# Designing a minibinder for Cas2

The target is the CRISPR-associated endoribonuclease Cas2 from Alphaproteobacteria, or possibly one domain of it. The site is a helical surface bordered by a strand and loops, and an 86-residue minibinder meets it mainly with its own strands.

Target sequence: MALFVISYDLHNQRDYPRIWQRLEELGAAKLLESLWLLDINNSTTEVRDHLKSYIDQDDSLAVIELKQGSMWATVRAMPNGINWLKQHLRS

Starting binder: EKLYTIRKLGDNLVIILKPAKTKEERKKAVKEAFEEAEKIAGIKISKKIFDLLVKYGGSLSFDLKNKDKPKVWIYYDNKLKKVENN

Predicted complex (target, then binder):
């Protein structure tokens, strides 16, 4: 139903961050190292409130809803994220 | 082979069900998952949440920062739903 861009800024460098693991469990697609794309039937604030639990208290998180028909362009982005964009946002 | 996975992600406990062939298999998997999760987290999970997970499948996440009032989400049919552990 709703489409989101999700990005975070993590102070602690972990091999497999908690938010990384949770986004995978929710079926999100990684586009860049800290930027993910998600299709989920929730409001922006619900997504933020849920994902907030998976970062440290000094970390940052942004959740931005994409509109249908949003344009996109990438350079050397990750394949799963590019495939997500093609599938959900017509080129 | 277990029909569930439990993961502890910081203060979060996540239970993910694997597909079951029957509702009876799912119910058994949920029962086993809850017994393990309650031991790991030192909490009691409500019958309401048990029944929801048996009915819908999917996954549960518990934010255990406050164990007396955990924040609980169930995820199924591509939607997160907040639930109370009463």

The target's helices present Arg18, Gln21, Arg22, Glu25, Leu26, Glu46, Asp49, His50, Ser53 and Tyr54. Its strand supplies Asp39 and Ile40, and its loops Asn41, Asn42 and Gln57.

All structures, and all verdicts on whether binding rises, falls or holds, are computed rather than measured. Each candidate carries swaps in the binder and is compared with the parent, the best design so far.

## 1. Positions 16, 61 and 63

With leucine in place of Ile16, phenylalanine in place of Ser61 and serine in place of Asp63, predicted binding is reduced. On strand 3, Phe61 reaches target Arg22, Leu26 and His50, but Ser63 loses the hydrogen bond to target Ser53. On strand 2, Leu16 gives up the packing against target Glu25. The new aromatic contacts may not repay these losses.

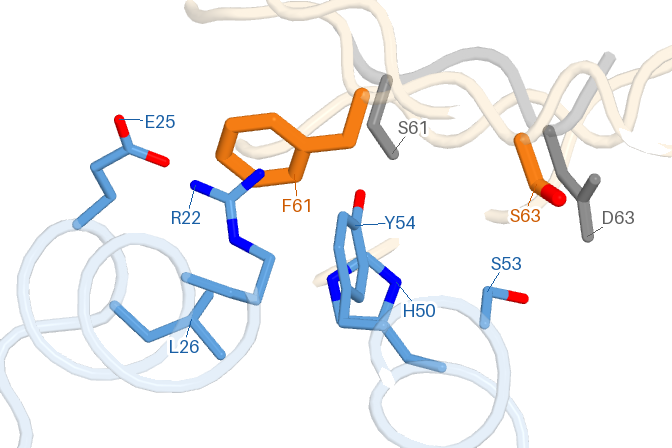
Phenylalanine in place of Ser61 and serine in place of Asp63, with old side chains gray, new ones orange and target residues, including Arg22, His50 and Ser53, blue. Only one of the repeated predictions is pictured each time, with dashes for its possible hydrogen bonds; the text goes by what most predictions agree on, which may be fewer bonds.

## 2. Positions 61, 75 and 78

This candidate has isoleucine in place of Ser61, methionine in place of Tyr75 and isoleucine in place of Asn78. It ranks far worse, and no reliable binding pose emerges. In the parent, Tyr75 on strand 4 and Asn78 in a loop hydrogen-bond to the backbone of target Leu26 and Asp39, respectively. Neither replacement side chain can do that, which may contribute.

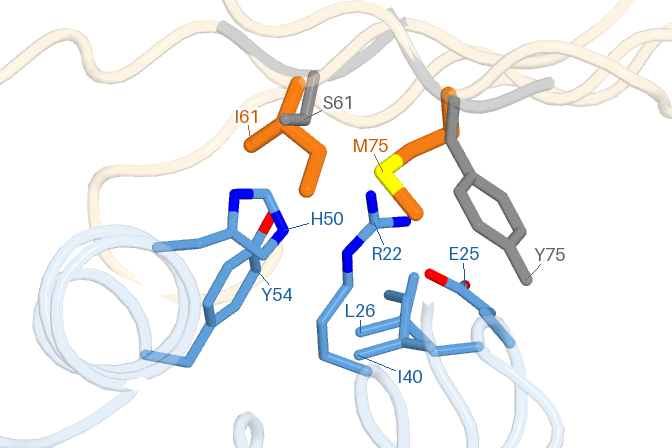
Methionine in place of Tyr75 and isoleucine in place of Ser61, laid onto the parent's pose near target Arg22, Leu26 and Ile40.

## 3. Positions 75 and 80

Phenylalanine in place of Tyr75 and tyrosine in place of Leu80 score far below the parent. The model cannot place this binder with confidence. The parent's Leu80, on strand 5, nestles against target Leu26, Ile40 and His50, where a rigid ring may fit poorly. Phe75 also lacks the hydroxyl that bonds to the target backbone, so either swap could matter.

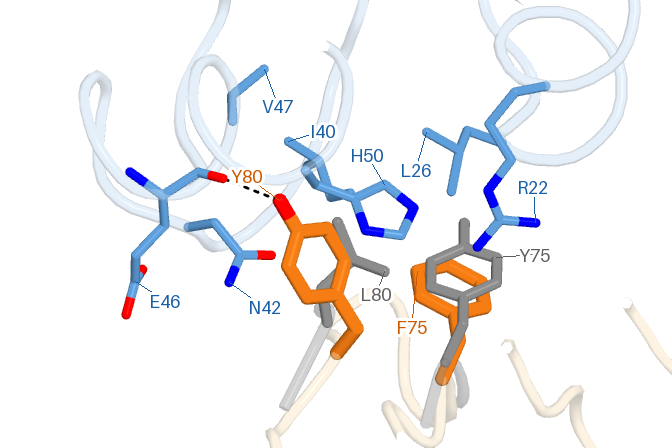
Tyrosine in place of Leu80 and phenylalanine in place of Tyr75, beside target Leu26, Ile40 and His50.

## 4. Positions 7 and 65

Lysine in place of Arg7 and asparagine in place of Lys65 leave predicted binding essentially unchanged. Lys7, on strand 1, keeps the salt bridge to target Glu25, suggesting that either positive side chain can serve. Loop residue 65 loses only a glancing contact with target Gln57. The binder's Asp63 also drops its hydrogen bond to target Ser53, at no evident cost. The parent stays.

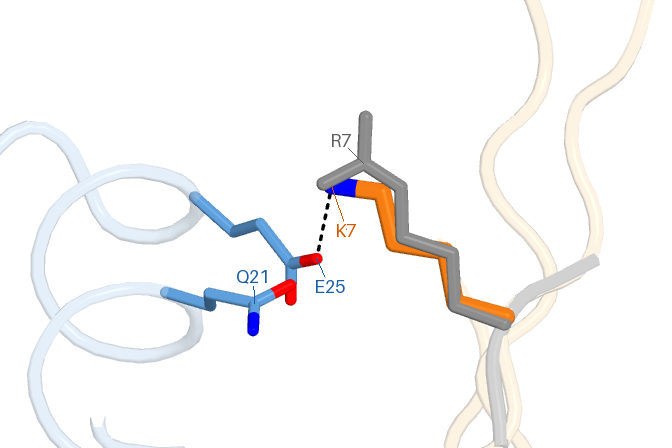
Lysine in place of Arg7, with target Gln21 and Glu25.

## 5. Positions 75 and 79

With arginine in place of Tyr75 and glutamate in place of Lys79, the candidate ranks about level with the parent and is not adopted. Arg75 no longer rests on target Ile40, but donates hydrogen bonds to the backbone of target Glu25 and Leu26, plausibly taking over the hydroxyl's job. On strand 5, residue 79 lies against target Asn41 with either charge.

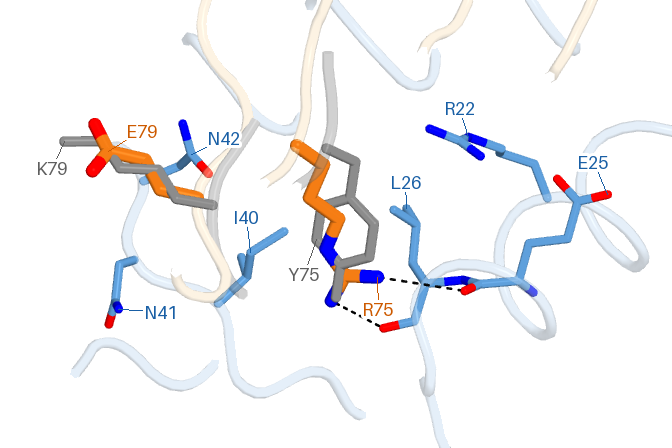
Arginine in place of Tyr75 and glutamate in place of Lys79, near target Glu25, Leu26 and Asn41.

## 6. Positions 9 and 12

Given glutamate in place of Leu9 and serine in place of Asn12, predicted binding is improved. On strand 1, Glu9 keeps contact with target Arg18 but leaves Gln21 and Tyr54, and the binder's Arg7 now touches that glutamine. On strand 2, Ser12 loses the hydrogen bond to the backbone of target Ser53.

These mostly lost contacts do not explain the gain. A negative charge may suit target Arg18, although no salt bridge appears. This candidate becomes the parent.

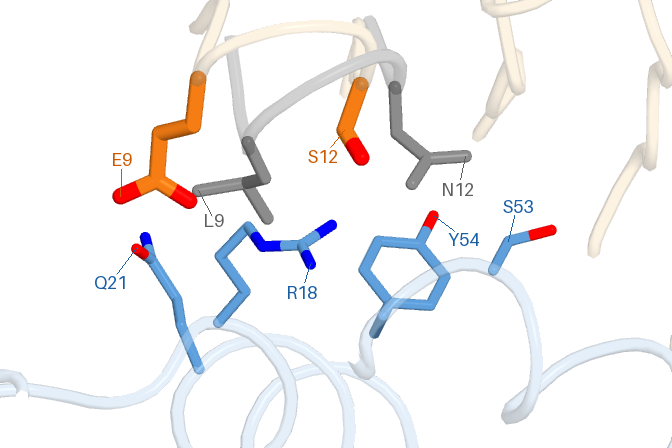
Glutamate in place of Leu9 and serine in place of Asn12, with target Arg18, Gln21, Ser53 and Tyr54.

## 7. Positions 11, 12 and 16

Histidine in place of Asp11, threonine in place of Ser12 and valine in place of Ile16 together score above the parent. Loop residue 11, previously without a steady partner, now leans on target Ser53. Thr12, a methyl group larger than serine, packs against target Ser53 and Tyr54, while Val16 keeps the contact with target Glu25. On strand 3, the binder's Ser59 gains a hydrogen bond to target Arg22.

A closer fit may explain the gain, though no swap can claim it alone. All three pass into the new parent.

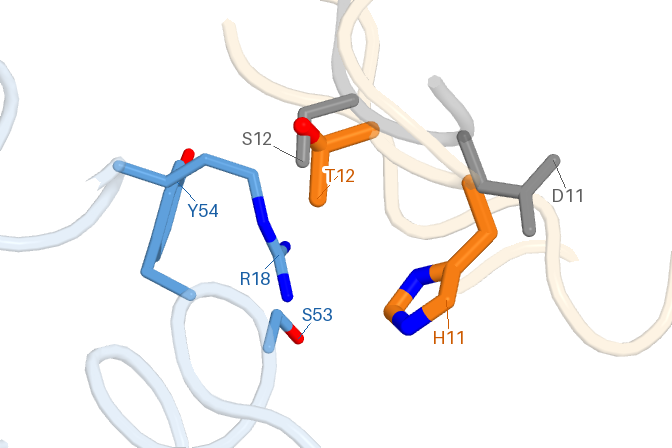
Threonine in place of Ser12 and histidine in place of Asp11, near target Arg18, Ser53 and Tyr54.

## 8. Positions 9 and 80

With arginine in place of Glu9 and phenylalanine in place of Leu80, predicted binding is sharply reduced. Arg9 still meets target Arg18, bringing like charges together. Phe80 keeps leucine's partners and extends to target Asn42, Glu46 and Val47, while the binder's Trp73, on strand 4, loses target Glu46. Repulsion, crowding or both may outweigh the wider contact.

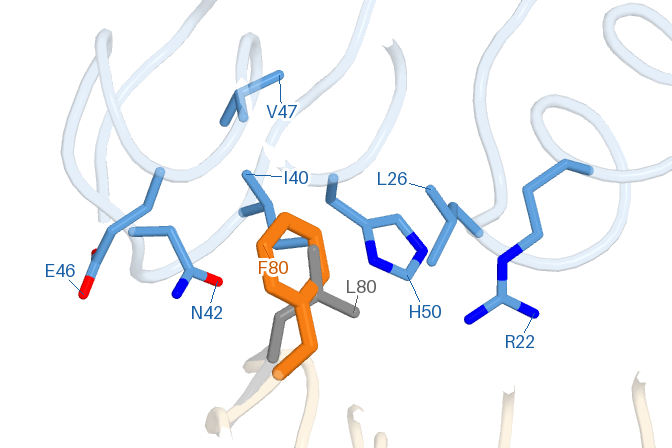
Phenylalanine in place of Leu80, among target Leu26, Ile40, Glu46, Val47 and His50.

## 9. Positions 9 and 80

Glutamine in place of Glu9, paired with phenylalanine in place of Leu80, ranks far worse. Neutral Gln9 stays against target Arg18 and adds a hydrogen bond to target Gln21, so repulsion at position 9 cannot explain this result. With Phe80 present, the binder's Trp73 again loses target Glu46. Suspicion falls on the phenylalanine, although both candidates also remove Glu9's charge.

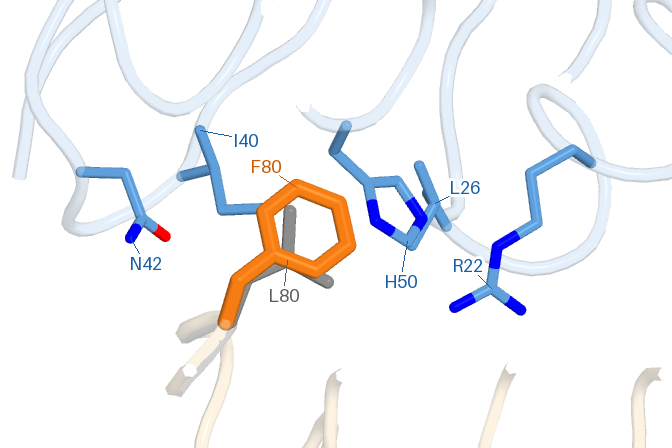
Phenylalanine in place of Leu80, beside target Leu26, Ile40, Asn42 and His50.

## 10. Positions 59 and 80

The candidate with phenylalanine in place of both Ser59 and Leu80 scores far below the parent. Its pose is too uncertain for contacts to be read. Phe59 has no hydroxyl to bond with target Arg22, and both swaps add bulk at the interface. Here Glu9 is intact, which strengthens the doubt about Phe80 without isolating it.

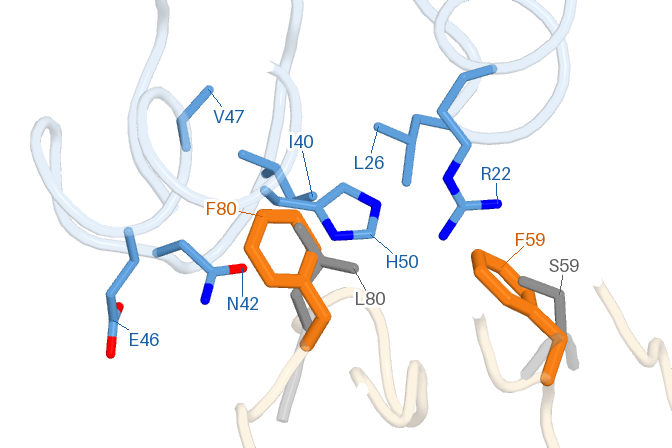
Phenylalanine in place of Leu80 and Ser59, near target Arg22, Leu26, Ile40 and His50.

## 11. Positions 7, 75 and 80

Predicted binding falls steeply with methionine in place of Arg7, threonine in place of Tyr75 and valine in place of Leu80. Met7 cannot form the salt bridge to target Glu25. The shorter Thr75 and Val80 both withdraw from target Leu26 and Ile40, probably leaving that hydrophobic patch poorly covered. New polar contacts, including Thr75 with target Arg22 and the binder's Glu9 with target Arg14, evidently do not compensate.

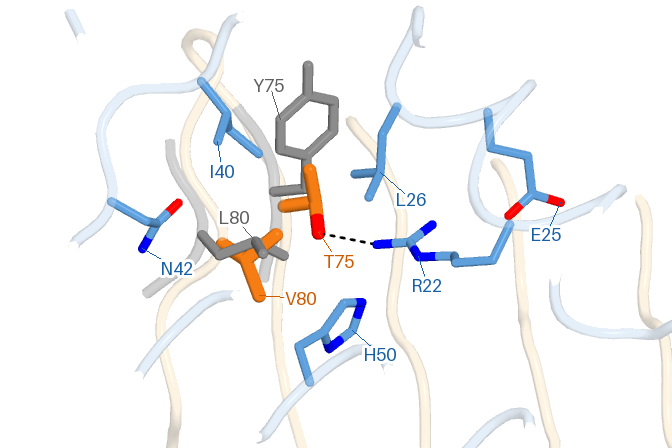
Valine in place of Leu80 and threonine in place of Tyr75, with target Arg22, Leu26, Ile40 and His50.

## 12. Positions 7 and 14

With leucine in place of Arg7 and phenylalanine in place of Val14, the design ranks much worse. Leu7 only grazes target Gln21, and the salt bridge is gone. On strand 2, Val14 touches just target Tyr54, whereas Phe14 also spreads over target Gln21, Arg22 and Glu25. The binder's Ser59 loses its bond to that arginine. Greasy side chains seem a poor trade for polar pairings here.

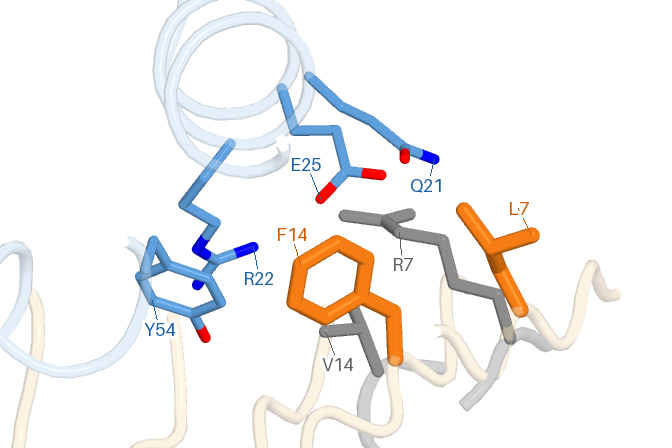
Phenylalanine in place of Val14 and leucine in place of Arg7, near target Gln21, Arg22, Glu25 and Tyr54.

## 13. Positions 7, 63 and 80

Histidine in place of Arg7, leucine in place of Asp63 and phenylalanine in place of Leu80 greatly reduce predicted binding. His7 makes no salt bridge, Leu63 touches target Ser53 without hydrogen bonding, and Phe80 misses target Leu26. The whole binder shifts, and its Glu9 and Thr12 lose their packing, so the cause is hard to localize.

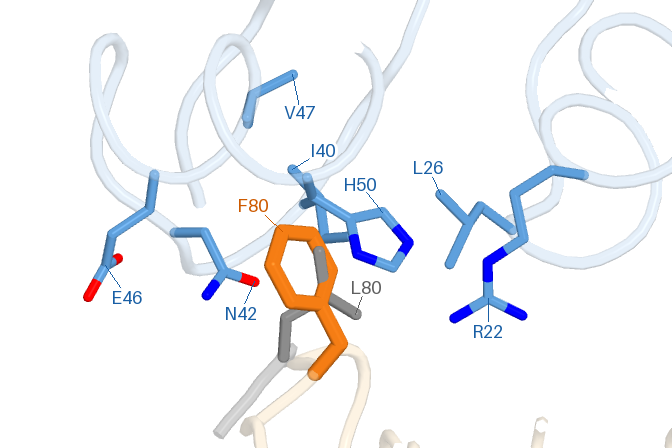
Phenylalanine in place of Leu80, with target Leu26, Ile40, Glu46 and His50.

## 14. Positions 11, 12 and 24

This candidate takes aspartate in place of His11, asparagine in place of Thr12 and lysine in place of Glu24, and scores about the same as the parent, which stays. Asp11 loses touch with target Ser53, but Asn12 hydrogen-bonds to that residue's backbone and to target Arg18 while still meeting target Tyr54. Polar bonds may be offsetting lost packing. Residue 24, on helix 1, has no steady target contact in either form.

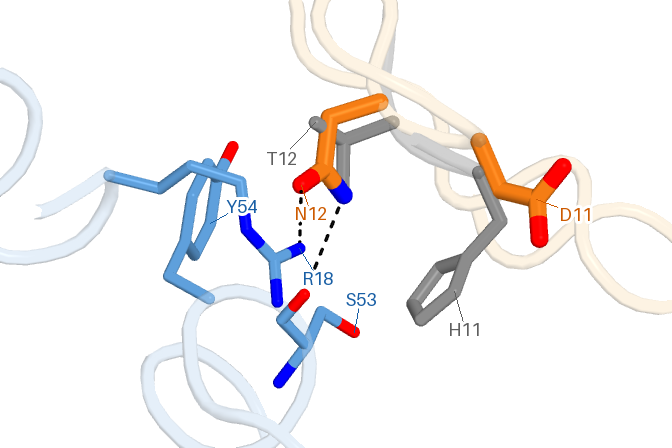
Asparagine in place of Thr12 and aspartate in place of His11, near target Arg18, Ser53 and Tyr54.

## 15. Positions 75 and 78

Methionine in place of Tyr75 and phenylalanine in place of Asn78 rank worse than the parent. Met75 still covers target Leu26 and Ile40, and Phe78 reaches target Met1 while keeping the main-chain bond to target Asn41. What disappears is side-chain hydrogen bonding to the backbone of target Leu26 and Asp39, which packing apparently does not replace.

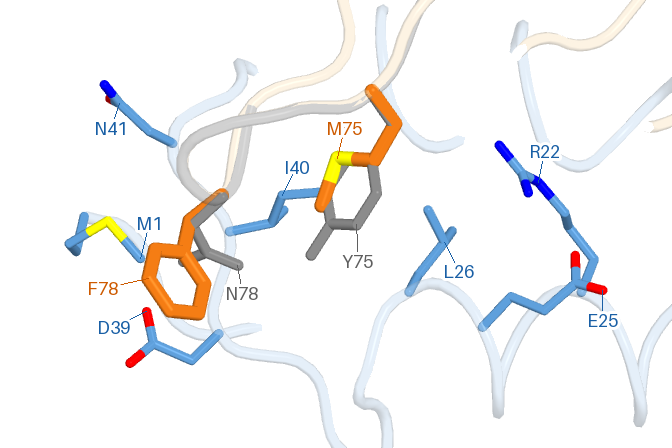
Phenylalanine in place of Asn78 and methionine in place of Tyr75, beside target Met1, Leu26, Asp39 and Ile40.

## 16. Positions 7, 75 and 78

With lysine in place of Arg7, arginine in place of Tyr75 and tryptophan in place of Asn78, the candidate scores far lower. No dependable pose is found. Lys7 and Arg75 were each tolerated earlier, making bulky Trp78, where asparagine bonds to target Asp39, the likeliest cause. However, those tests used a different parent, and the swaps may interact.

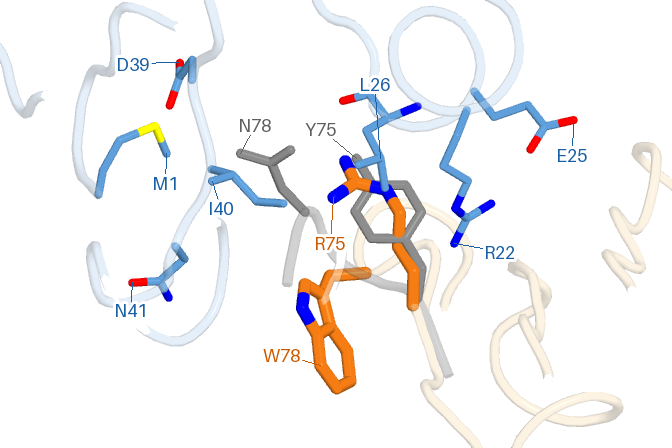
Arginine in place of Tyr75 and tryptophan in place of Asn78, laid onto the parent's pose near target Leu26, Asp39 and Asn41.

## 17. Positions 11 and 59

For glutamine in place of His11 and valine in place of Ser59, predicted binding is much reduced. Gln11 leaves target Ser53, as does the packing from the binder's Thr12 and Asp63. Val59 cannot hydrogen-bond to target Arg22, though the binder's Ser61 picks up that role. Since candidate 14 tolerates losing His11, valine seems the stronger suspect, but the contacts only partly explain so large a drop.

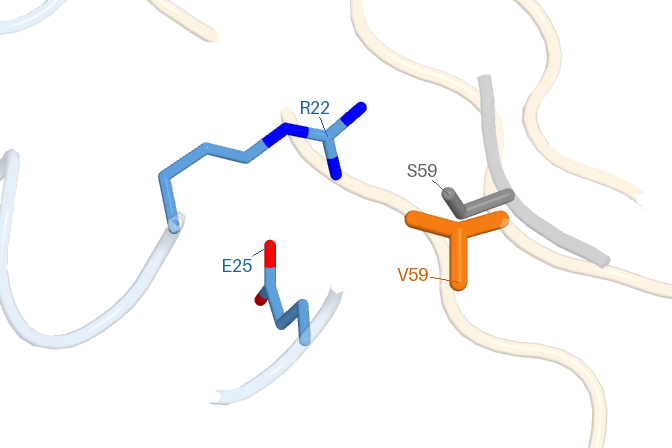
Valine in place of Ser59, with target Arg22 and Glu25.

## What this target wants

The best design is candidate 7, which ranks far better than the start and has a confidently predicted interface. It carries glutamate in place of Leu9, histidine in place of Asp11, threonine in place of Asn12 and valine in place of Ile16.

Final binder: EKLYTIRKEGHTLVIVLKPAKTKEERKKAVKEAFEEAEKIAGIKISKKIFDLLVKYGGSLSFDLKNKDKPKVWIYYDNKLKKVENN

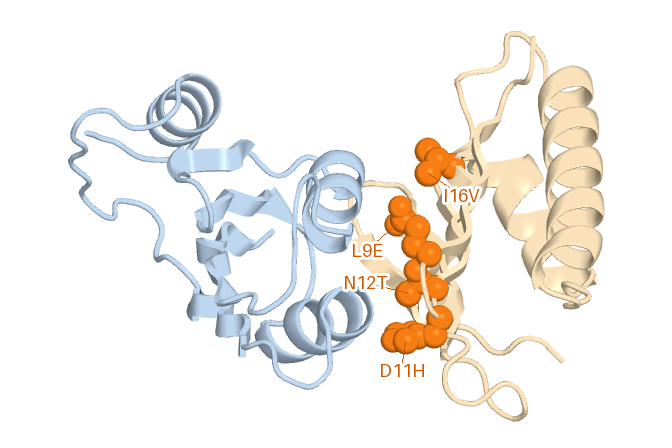
The final complex, with the target pale blue, the binder pale orange and side chains that differ from the start as orange spheres.

Because swaps always come in groups, each preference is an inference. At the target's Leu26, Ile40 and His50 patch, the predictions favor leucine at binder position 80, with the untested Trp73 alongside. They favor hydrogen-bond donors facing the target backbone: tyrosine, or possibly arginine, at 75 and asparagine at 78.

Along the target's helices, they favor a positive charge at binder position 7 for target Glu25, glutamate at 9 beside target Arg18, and serine at 59 for target Arg22. Near target Ser53 and Tyr54, the binder's His11 with Thr12, or Asp11 with Asn12, rank alike, supported by Val14 and Asp63.

The predictions disfavor aromatic or shorter side chains at binder position 80, an uncharged residue at 7, and hydrophobic replacements at 59 and 78. On this surface, added bulk often touches more of the target while ranking worse.